# Shaping an antibody Fv against a Chloroflexota cupin

The target is a cupin domain-containing protein from Chloroflexota, possibly a single domain of it. The site spans strands and loops that mix charged and aromatic side chains with exposed backbone.

Target sequence: MQVRKISEVEKEPAAGPLFTSDDVARQPLAPDSNDFNVSVVSFGVGVRNKFHYHESDQLLIVTEGRGVVVTESGDRAEVEAGDVVFAPAGEKHWHGSLPDTSFAHITVTRKGGQTTQTEE

Starting antibody Fv: VH: QVQLVQSGAEVKKPGSSVKVSCKASGYTFTDAGIHWVRQAPGQGLEWMGIIFPYEDFAYYNQRFKGRVTITADESTSTAYMELSSLRSEDTAVYYCARPQFNKSGAQYWGQGTLVTVSS VL: DIVMTQTPLSLSVTPGQPASISCRSSQSLLLGGGYIYLHWYLQKPGQSPQLLIYKLSNRLSGVPDRFSGSGSGTDFTLKISRVEAEDVGVYYCMQSTDRPFTFGQGTKLEIK

Backbone model:
């Protein structure tokens, strides 16, 4: 059994082509898991990822601030701390912070699953 | 009740432009994207693009890029589709449509706007 | 672009008999091992299209259970177990897997 305090896990830069800004950080929570990929992802104010999909189902557990999730089909939902978002495998979406707040969530996906960006 | 109400029929000359409106009601306008779809007489349905009103950006079917502009006005809860350099082949009924949350398919459709381009 | 091909393009059915409409895609509609983004619409004469089936096999609320969708890979089928008079119109399959989203040519259903 491993117990981790999120506040003690060092934030790592997570910038890359998936994001609209380099103001993004990640905290790995269960690196030794065989089944789960689990991290906190923190977005600066008005920062989002680009349209993408995952090979696995994804859970987003909102921990701080307010954000938005948008699907390619036209769904839009605003979310806040305490909300859980289920993004099914293959659903093209993006998410990020609202223009006036930061946003952080825990992401849970299947270990080893690929993420495919579909927006340039 | 979600409703999409479109502007009335138009007759246009080749080379001109048309701007069709789609007024939304019964929901918060910024909570969903608005698709535009057209149907030429006796033909099937053709997807033109989608706008996300809150973020104020659109994605287009590549075959219309350069001639189509899709916009939204939050203050009036209205989406617009403008098609320029009209040809007789652009004669069609133009629909706006909105998905139902979590379904991916478009459940809510406007009544359609006939645009006739006469040569 | 993903091409959607429907067969037949026209169908004439005696009331109470089954009907079946085929839809084939030019490439797989499956992303990441997840859902198949294949939808079925009915356009009744003089009306806007209406959604019947979303994501392969899910009936929209209020759609009768005589309608069913199925398929896999690139082959999809809409079935009507017992055709009724109100089922007349043009049926379209539609994919939302990849932009641009595309429809089949349509299948006109008539009562004979």
């Amino acid at each position: 059994m491993q117990v981790r305090k999120i506040s003690e896990v060092e934030k790592e830069p997570a910038a890359g082509p998936l994001f609209t800004s380099d103001d993004v950080a990640r905290q790995p929570l269960a690196p030794d898991s065989n089944d789960f990929n689990v991290s906190v992802v923190s977005f600066g104010v008005g920062v989002r990822n680009k349209f993408h999909y995952h090979e696995s189902d994804q859970l987003l557990i909102v921990t701080e601030g307010r954000g938005v999730v948008v699907t390619e089909s036209g769904d839009r939902a605003e979310v806040e701390a305490g909300d859980v978002v289920f993004a099914p495998a293959g659903e093209k979406h993006w998410h990020g912070s609202l223009p006036d707040t930061s946003f952080a969530h825990i992401t849970v996906t299947r270990k080893g699953g690929q993420t495919t960006q579909t927006e340039e | 009740q979600v409703q999409l109400v479109q502007s009335g029929a138009e007759v246009k000359k080749p080379g001109s432009s048309v701007k069709v409106s789609c007024k939304a009601s019964g929901y918060t306008f910024t909570d969903a994207g608005i698709h535009w779809v057209r149907q030429a007489p006796g033909q099937g349905l053709e997807w033109m693009g989608i706008i996300f009103p809150y973020e104020d950006f659109a994605y287009y079917n590549q075959r219309f890029k350069g001639r189509v502009t899709i916009t939204a006005d939050e203050s009036t809860s209205t989406a617009y589709m403008e098609l320029s350099s009209l040809r007789s082949e652009d004669t069609a009924v133009y629909y706006c449509a909105r998905p139902q949350f979590n379904k991916s398919g478009a459940q809510y459709w406007g009544q359609g706007t006939l645009v006739t381009v006469s040569s | 672009d993903i091409v959607m091909t429907q067969t037949p393009l026209s169908l004439s059915v005696t009331p109470g008999q089954p009907a079946s409409i085929s839809c084939r895609s030019s490439q797989s509609l499956l992303l990441g091992g997840g859902y198949i983004y294949l939808h079925w619409y009915l356009q009744k004469p003089g009306q806007s299209p209406q959604l019947l089936i979303y994501k392969l096999s899910n009936r929209l609320s209020g759609v009768p259970d005589r309608f069913s969708g199925s398929g896999s890979g690139t082959d999809f089928t809409l079935k009507i177990s017992r055709v009724e008079a109100e089922d007349v119109g043009v049926y379209y399959c539609m994919q939302s897997t990849d932009r641009p989203f595309t429809f089949g040519q349509g299948t006109k259903l008539e009562i004979k």

Binder residues are marked VH or VL, and numbering is sequential along each chain. All structures and outcomes here come from computation, with none measured in the laboratory. Each step is compared with the current lead, initially the starting design.

## 1. VH Y54G, VH S104G and VL Y35N

With VH Y54G, VH S104G and VL Y35N, predicted binding is greatly reduced. In the current lead, VH Y54 rests against target R76 and P99, VL Y35 meets target P88, and VH S104 grazes target S73. The variant cannot be placed reliably. Losing both rings may cost too much contact, but no single substitution can be blamed.

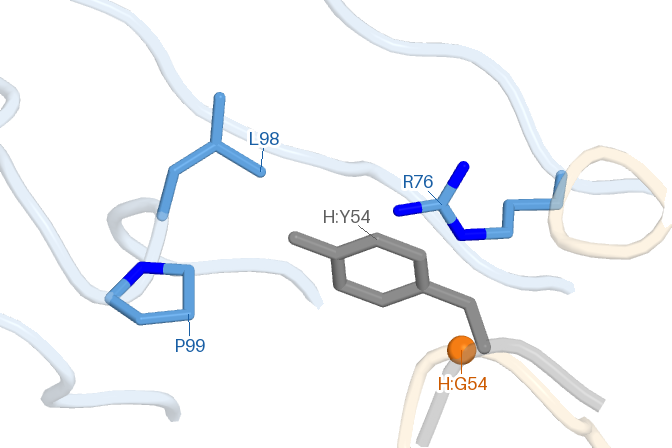
VH Y54G beside target R76, L98 and P99, with the old side chain gray, the new residue orange and the target blue. Throughout, dashed lines are the polar contacts of just the one model drawn; the discussion ignores those that don't recur across predictions.

## 2. VH I50Y, VL T97I and VL R99Y

Together, VH I50Y, VL T97I and VL R99Y send computed binding sharply down. In CDR-L3, VL R99 originally forms a salt bridge with target E72, and the VL T97 backbone hydrogen-bonds to target K92. VH I50 skims target E72 through G74. No dependable pose emerges, so charge loss and crowding are only plausible causes.

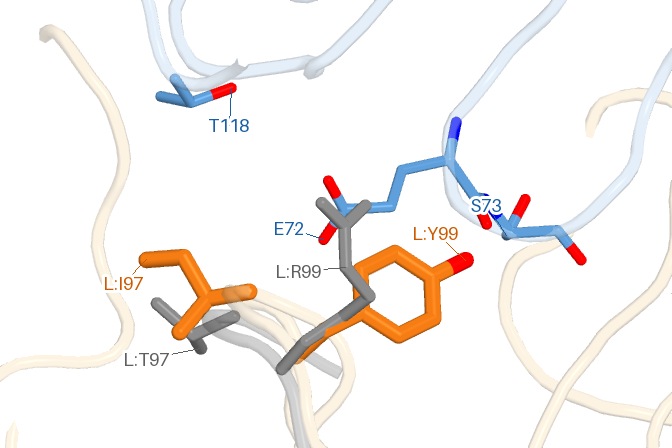
VL R99Y and VL T97I, overlaid on the earlier pose, near target E72, S73 and T118.

## 3. VH F57Y

VH F57Y is predicted to be about neutral, and the current lead stays. This CDR-H2 phenylalanine only brushes target R48 and W94, and tyrosine makes no consistent contact, so the added hydroxyl apparently finds no useful partner.

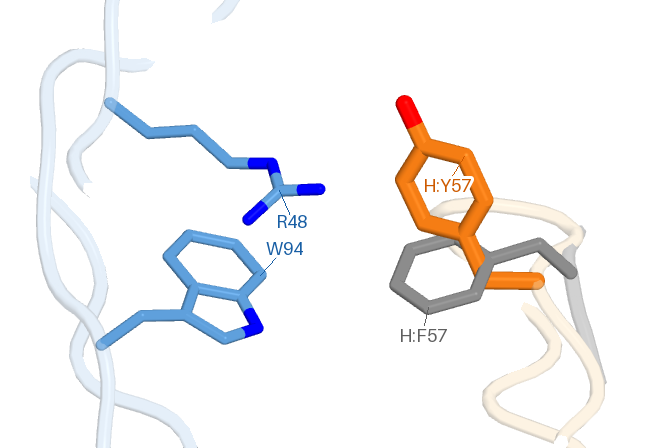
VH F57Y near target R48 and W94.

## 4. VH F57L

With VH F57L, predicted binding is greatly improved, and the variant becomes the current lead. Leucine touches target R48 and W94 as lightly as phenylalanine does. Nearby, VH E55 gains packing against target R76, and VH Y59 against target E119. A smaller side chain may let CDR-H2 settle, though the contacts at VH 57 itself do not explain the gain.

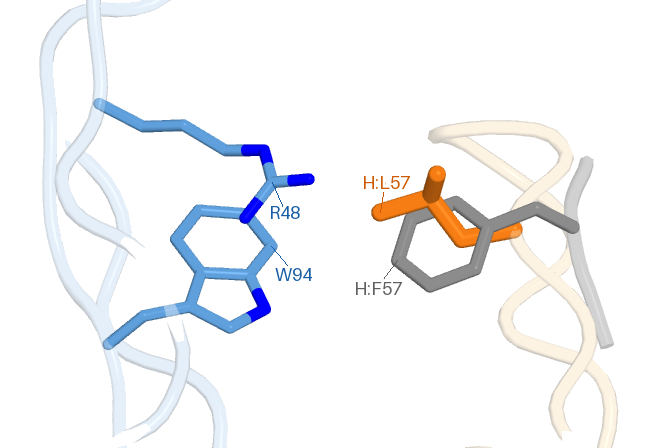
VH F57L near target R48 and W94.

## 5. VH G33N

VH G33N comes out far behind in the prediction. This CDR-H1 glycine makes a backbone-to-backbone hydrogen bond with target G74. Asparagine still bonds to that backbone, but VH H35 loses its bond to target S73 and VH P99 its packing against target G74. Despite new contacts elsewhere, the side chain seems to disturb a close fit.

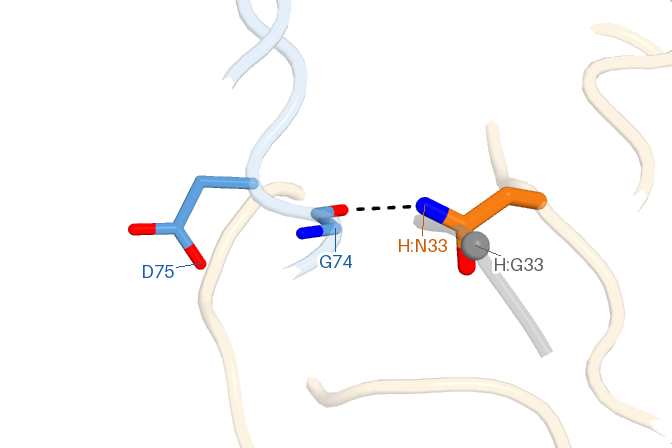
VH G33N beside target G74 and D75.

## 6. VH Q100Y, VH F101N and VL K55H

Computed binding goes down with VH Q100Y, VH F101N and VL K55H. In CDR-H3, VH F101 lies against target D75 and A77, whereas asparagine just reaches D75. VH 100 stays marginal, and VL 55 loses a faint contact with target E91. The missing ring is a likely cause, though its effect is not isolated.

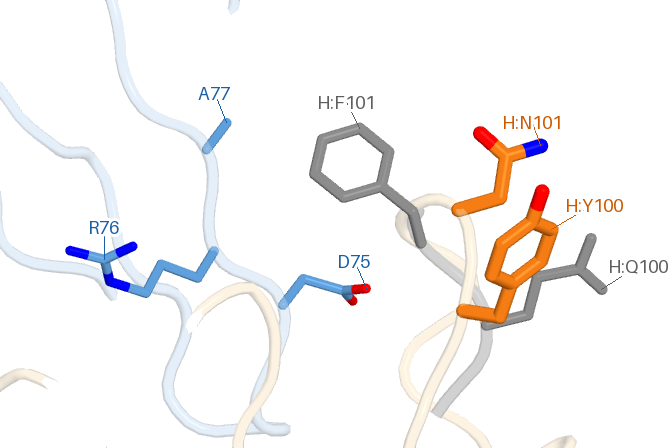
VH F101N and VH Q100Y beside target D75, R76 and A77.

## 7. VH G33T

VH G33T is predicted to be strongly deleterious. Threonine only grazes target G74, the backbone bond disappears, and VH H35 again lets go of target S73. Asparagine and threonine both fare badly, suggesting that this approach to the target backbone leaves little room for a side chain.

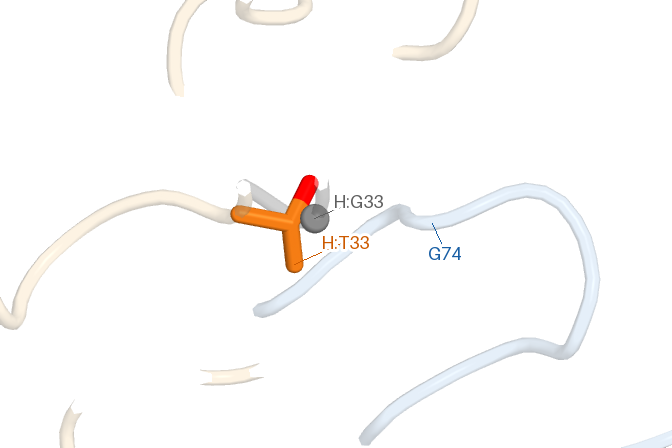
VH G33T beside target G74.

## 8. VL G32L

The modelled interface deteriorates severely with VL G32L. Glycine in CDR-L1 skims target H54, E55, A89 and G90, while leucine presses against target E55 and A89. Across the interface, however, VH G33 and VH H35 lose their bonds to target G74 and S73, and VH F52 leaves target F51. The added bulk may shift the whole Fv.

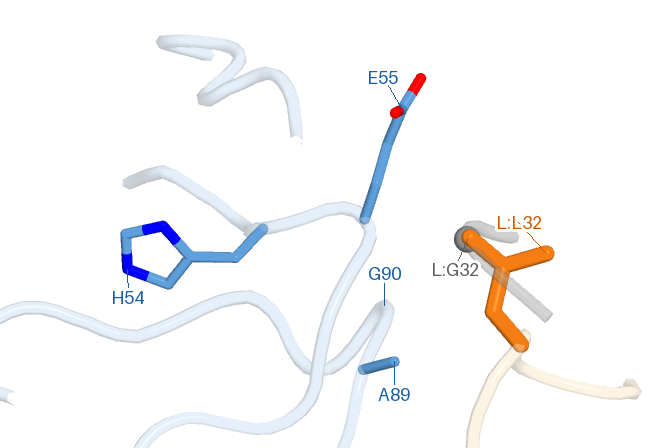
VL G32L among target H54, E55, A89 and G90.

## 9. VH F52Y, VL D98T and VL F101I

Predicted binding is reduced by VH F52Y, VL D98T and VL F101I. The CDR-H2 tyrosine keeps the ring's contacts with target F51, V70 and G74 and adds hydrogen bonds to the backbone of target T71 and E72. In CDR-L3, however, VL 98 loses its salt bridge to target K92, and VL 101 its contact with target E72. These losses may outweigh the new bonds.

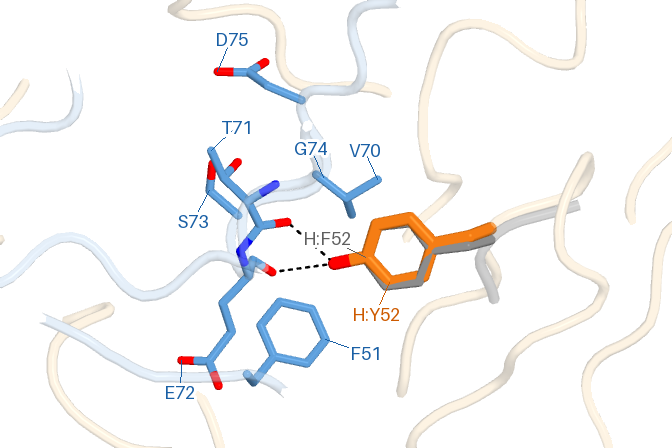
VH F52Y beside target F51, V70, T71, E72 and G74.

## 10. VH E55W

VH E55W drives computed binding far down. This CDR-H2 glutamate forms a salt bridge with target R76 and lies against target W94. Tryptophan removes the charge and adds bulk. Either could matter, but the variant's pose is too uncertain to tell.

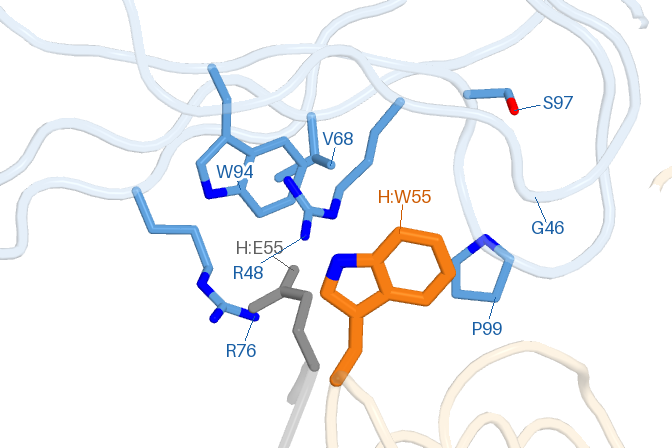
VH E55W near target R48, V68, R76 and W94.

## 11. VH Y54G, VH N102G and VH S104K

The combination of VH Y54G, VH N102G and VH S104K comes out ahead in the prediction and becomes the current lead, retaining VH F57L. Where serine hardly reaches target S73, VH K104 in CDR-H3 forms salt bridges with target D75 and E91. VH G102 keeps the backbone bond to target D75, which needs no side chain. VH G54 gives up packing against target R76, L98 and P99, while VH D31 gains a salt bridge to target R76 and VH L57 settles against target R48.

Lysine between acidic residues is an appealing explanation, but the credit belongs to the set. VH Y54G also appears in step 1, so a substitution from a losing combination can be acceptable in other company.

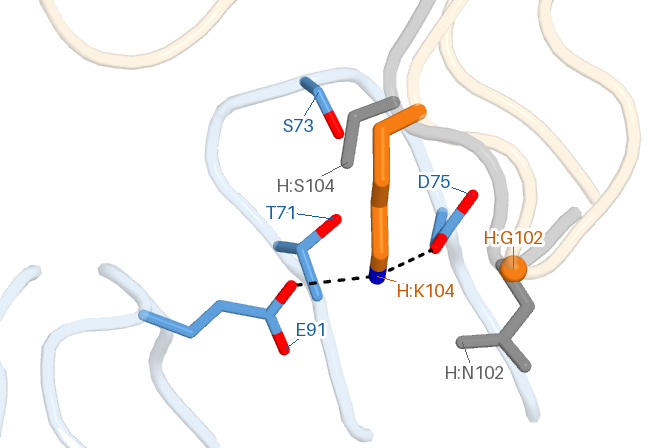
VH S104K and VH N102G near target T71, S73, D75 and E91.

## 12. VH I50T, VH Y59V and VL F101N

With VH I50T, VH Y59V and VL F101N, the modelled interface deteriorates greatly. Valine at VH 59 still meets target F51 but loses tyrosine's packing and hydrogen bond with target E119. VL 101 no longer covers target E72 and S73, VH 50 remains marginal, and VH K104 loses its bridge to target D75. The smaller side chains probably leave the interface underfilled.

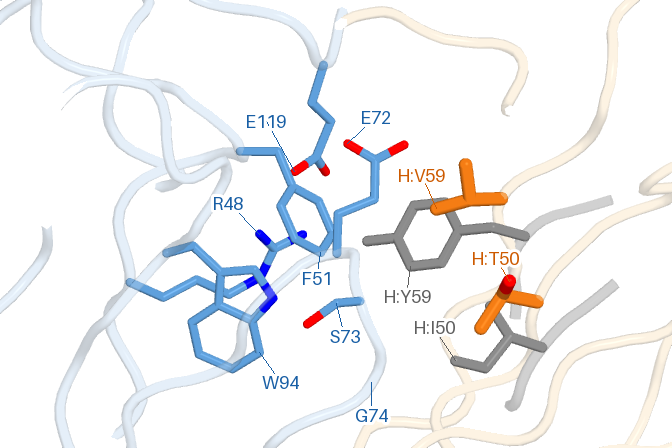
VH Y59V and VH I50T near target F51, E72, S73 and E119.

## 13. VH E55Y, VH L57V and VH K104R

VH E55Y, VH L57V and VH K104R together fall far behind in the prediction. They alter the salt-bridge partners of target R76 (VH 55) and target D75 and E91 (VH 104), and shorten the leucine lying against target R48 and W94. No trustworthy pose shows the new contacts. Losing the glutamate echoes step 10, so arginine and valine cannot be judged separately.

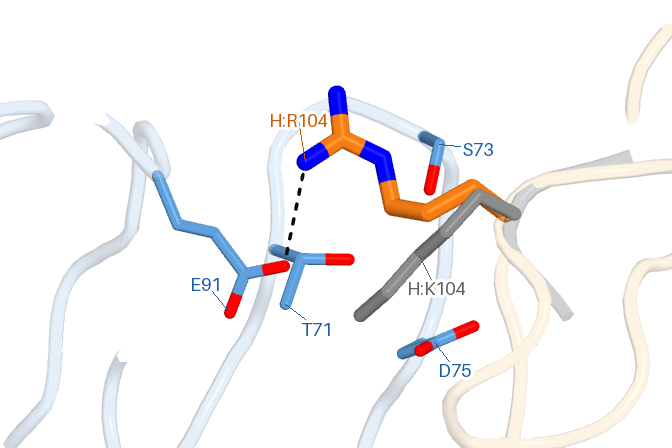
VH K104R near target T71, S73, D75 and E91.

## 14. VH Y59R, VL L31F and VL Y35L

VH Y59R, VL L31F and VL Y35L are jointly predicted to be deleterious. Arginine preserves packing with target F51 and E119 but trades the hydrogen bond to E119 for one to the target T118 backbone. In CDR-L1, VL F31 keeps target G90 and adds E91, while VL L35 keeps target P88. The backbone bond to target A89 moves from VL G33 to VL G32. These modest exchanges do not clearly explain the decline.

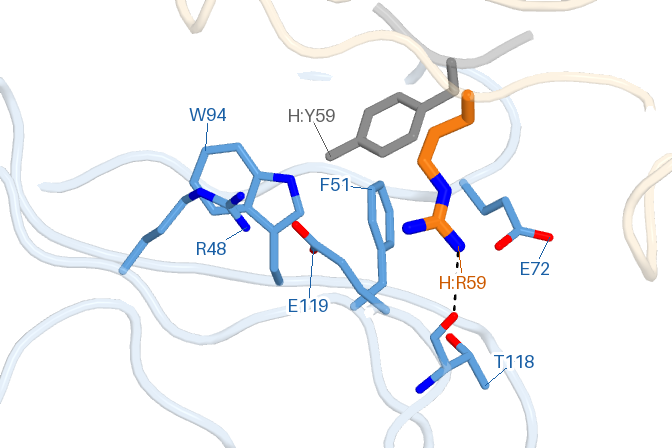
VH Y59R beside target F51, T118 and E119.

## 15. VH F101R, VH G102Y and VL L31W

Computed binding goes steeply down with VH F101R, VH G102Y and VL L31W. Arginine exchanges the ring's packing along target D75 to A77 for packing and a salt bridge at D75, plus a bond to the target R76 backbone. VH Y102 retains its backbone bond, and VL W31 reaches target Y53 as well as G90. Yet VH K104 loses its bridges to target D75 and E91, perhaps because arginine competes with it or tyrosine reshapes the loop.

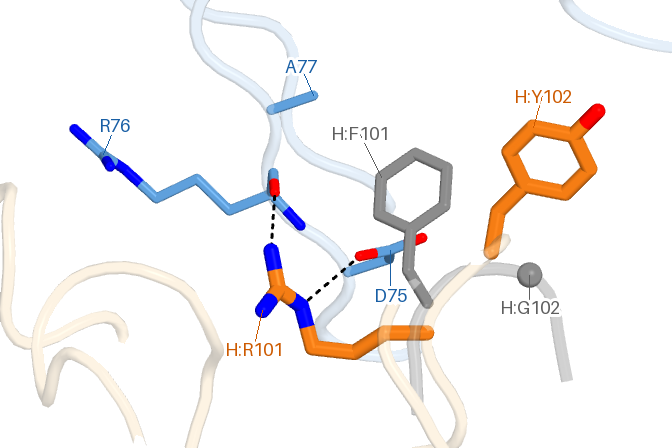
VH F101R and VH G102Y beside target D75, R76 and A77.

## 16. VH F52L

Predicted binding is reduced with VH F52L. Phenylalanine spans target F51, V70 and G74, whereas leucine holds only V70. VH L57 also loses its packing with target W94, and VH P99 with target G74. A broad, flat ring appears to suit this patch better than a branched side chain.

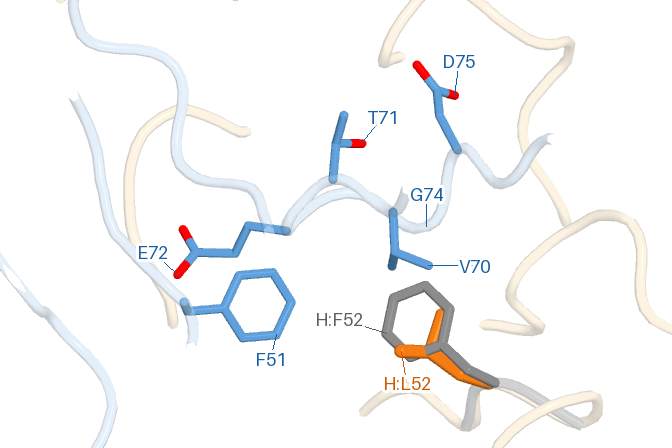
VH F52L beside target F51, V70 and G74.

## The final design and what the target wants

The best design is that of step 11, carrying VH Y54G, F57L, N102G and S104K with VL unchanged. Its predicted binding is far better than the start's, and its interface is modelled with confidence.

Final sequence: VH: QVQLVQSGAEVKKPGSSVKVSCKASGYTFTDAGIHWVRQAPGQGLEWMGIIFPGEDLAYYNQRFKGRVTITADESTSTAYMELSSLRSEDTAVYYCARPQFGKKGAQYWGQGTLVTVSS VL: DIVMTQTPLSLSVTPGQPASISCRSSQSLLLGGGYIYLHWYLQKPGQSPQLLIYKLSNRLSGVPDRFSGSGSGTDFTLKISRVEAEDVGVYYCMQSTDRPFTFGQGTKLEIK

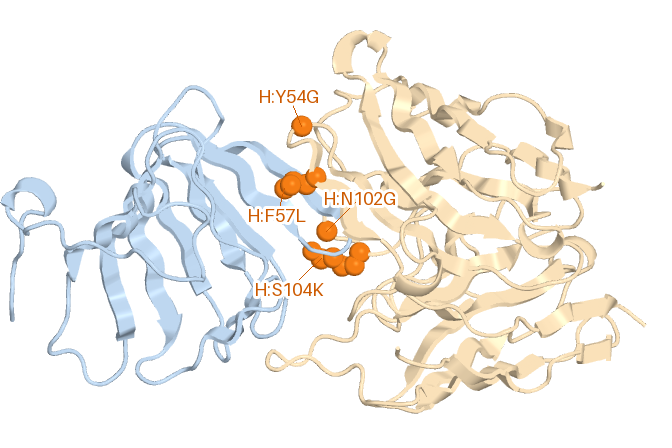
The final complex, with the target pale blue, the binder pale orange and side chains that differ from the start as orange spheres.

The predictions favor a close approach to the backbone of target S73 and G74, made by glycine at VH 33 and histidine at VH 35. Around it they favor complementary charges: VH D31 and E55 for target R76, VH K104 for target D75 and E91, VL R99 for target E72, and VL D98 for target K92.

They also favor phenylalanine at VH 52 and leucine over an aromatic residue at VH 57. Rings at VH 59, VH 101 and VL 101 look worth keeping, although that evidence, like most of the evidence on charge, comes from combined substitutions.

The predictions argue against adding side chains at VH 33 or bulk at VL 32, and against replacing VH E55 with an aromatic residue. On this target, a new local contact rarely makes up for disturbing the established backbone bonds and salt bridges.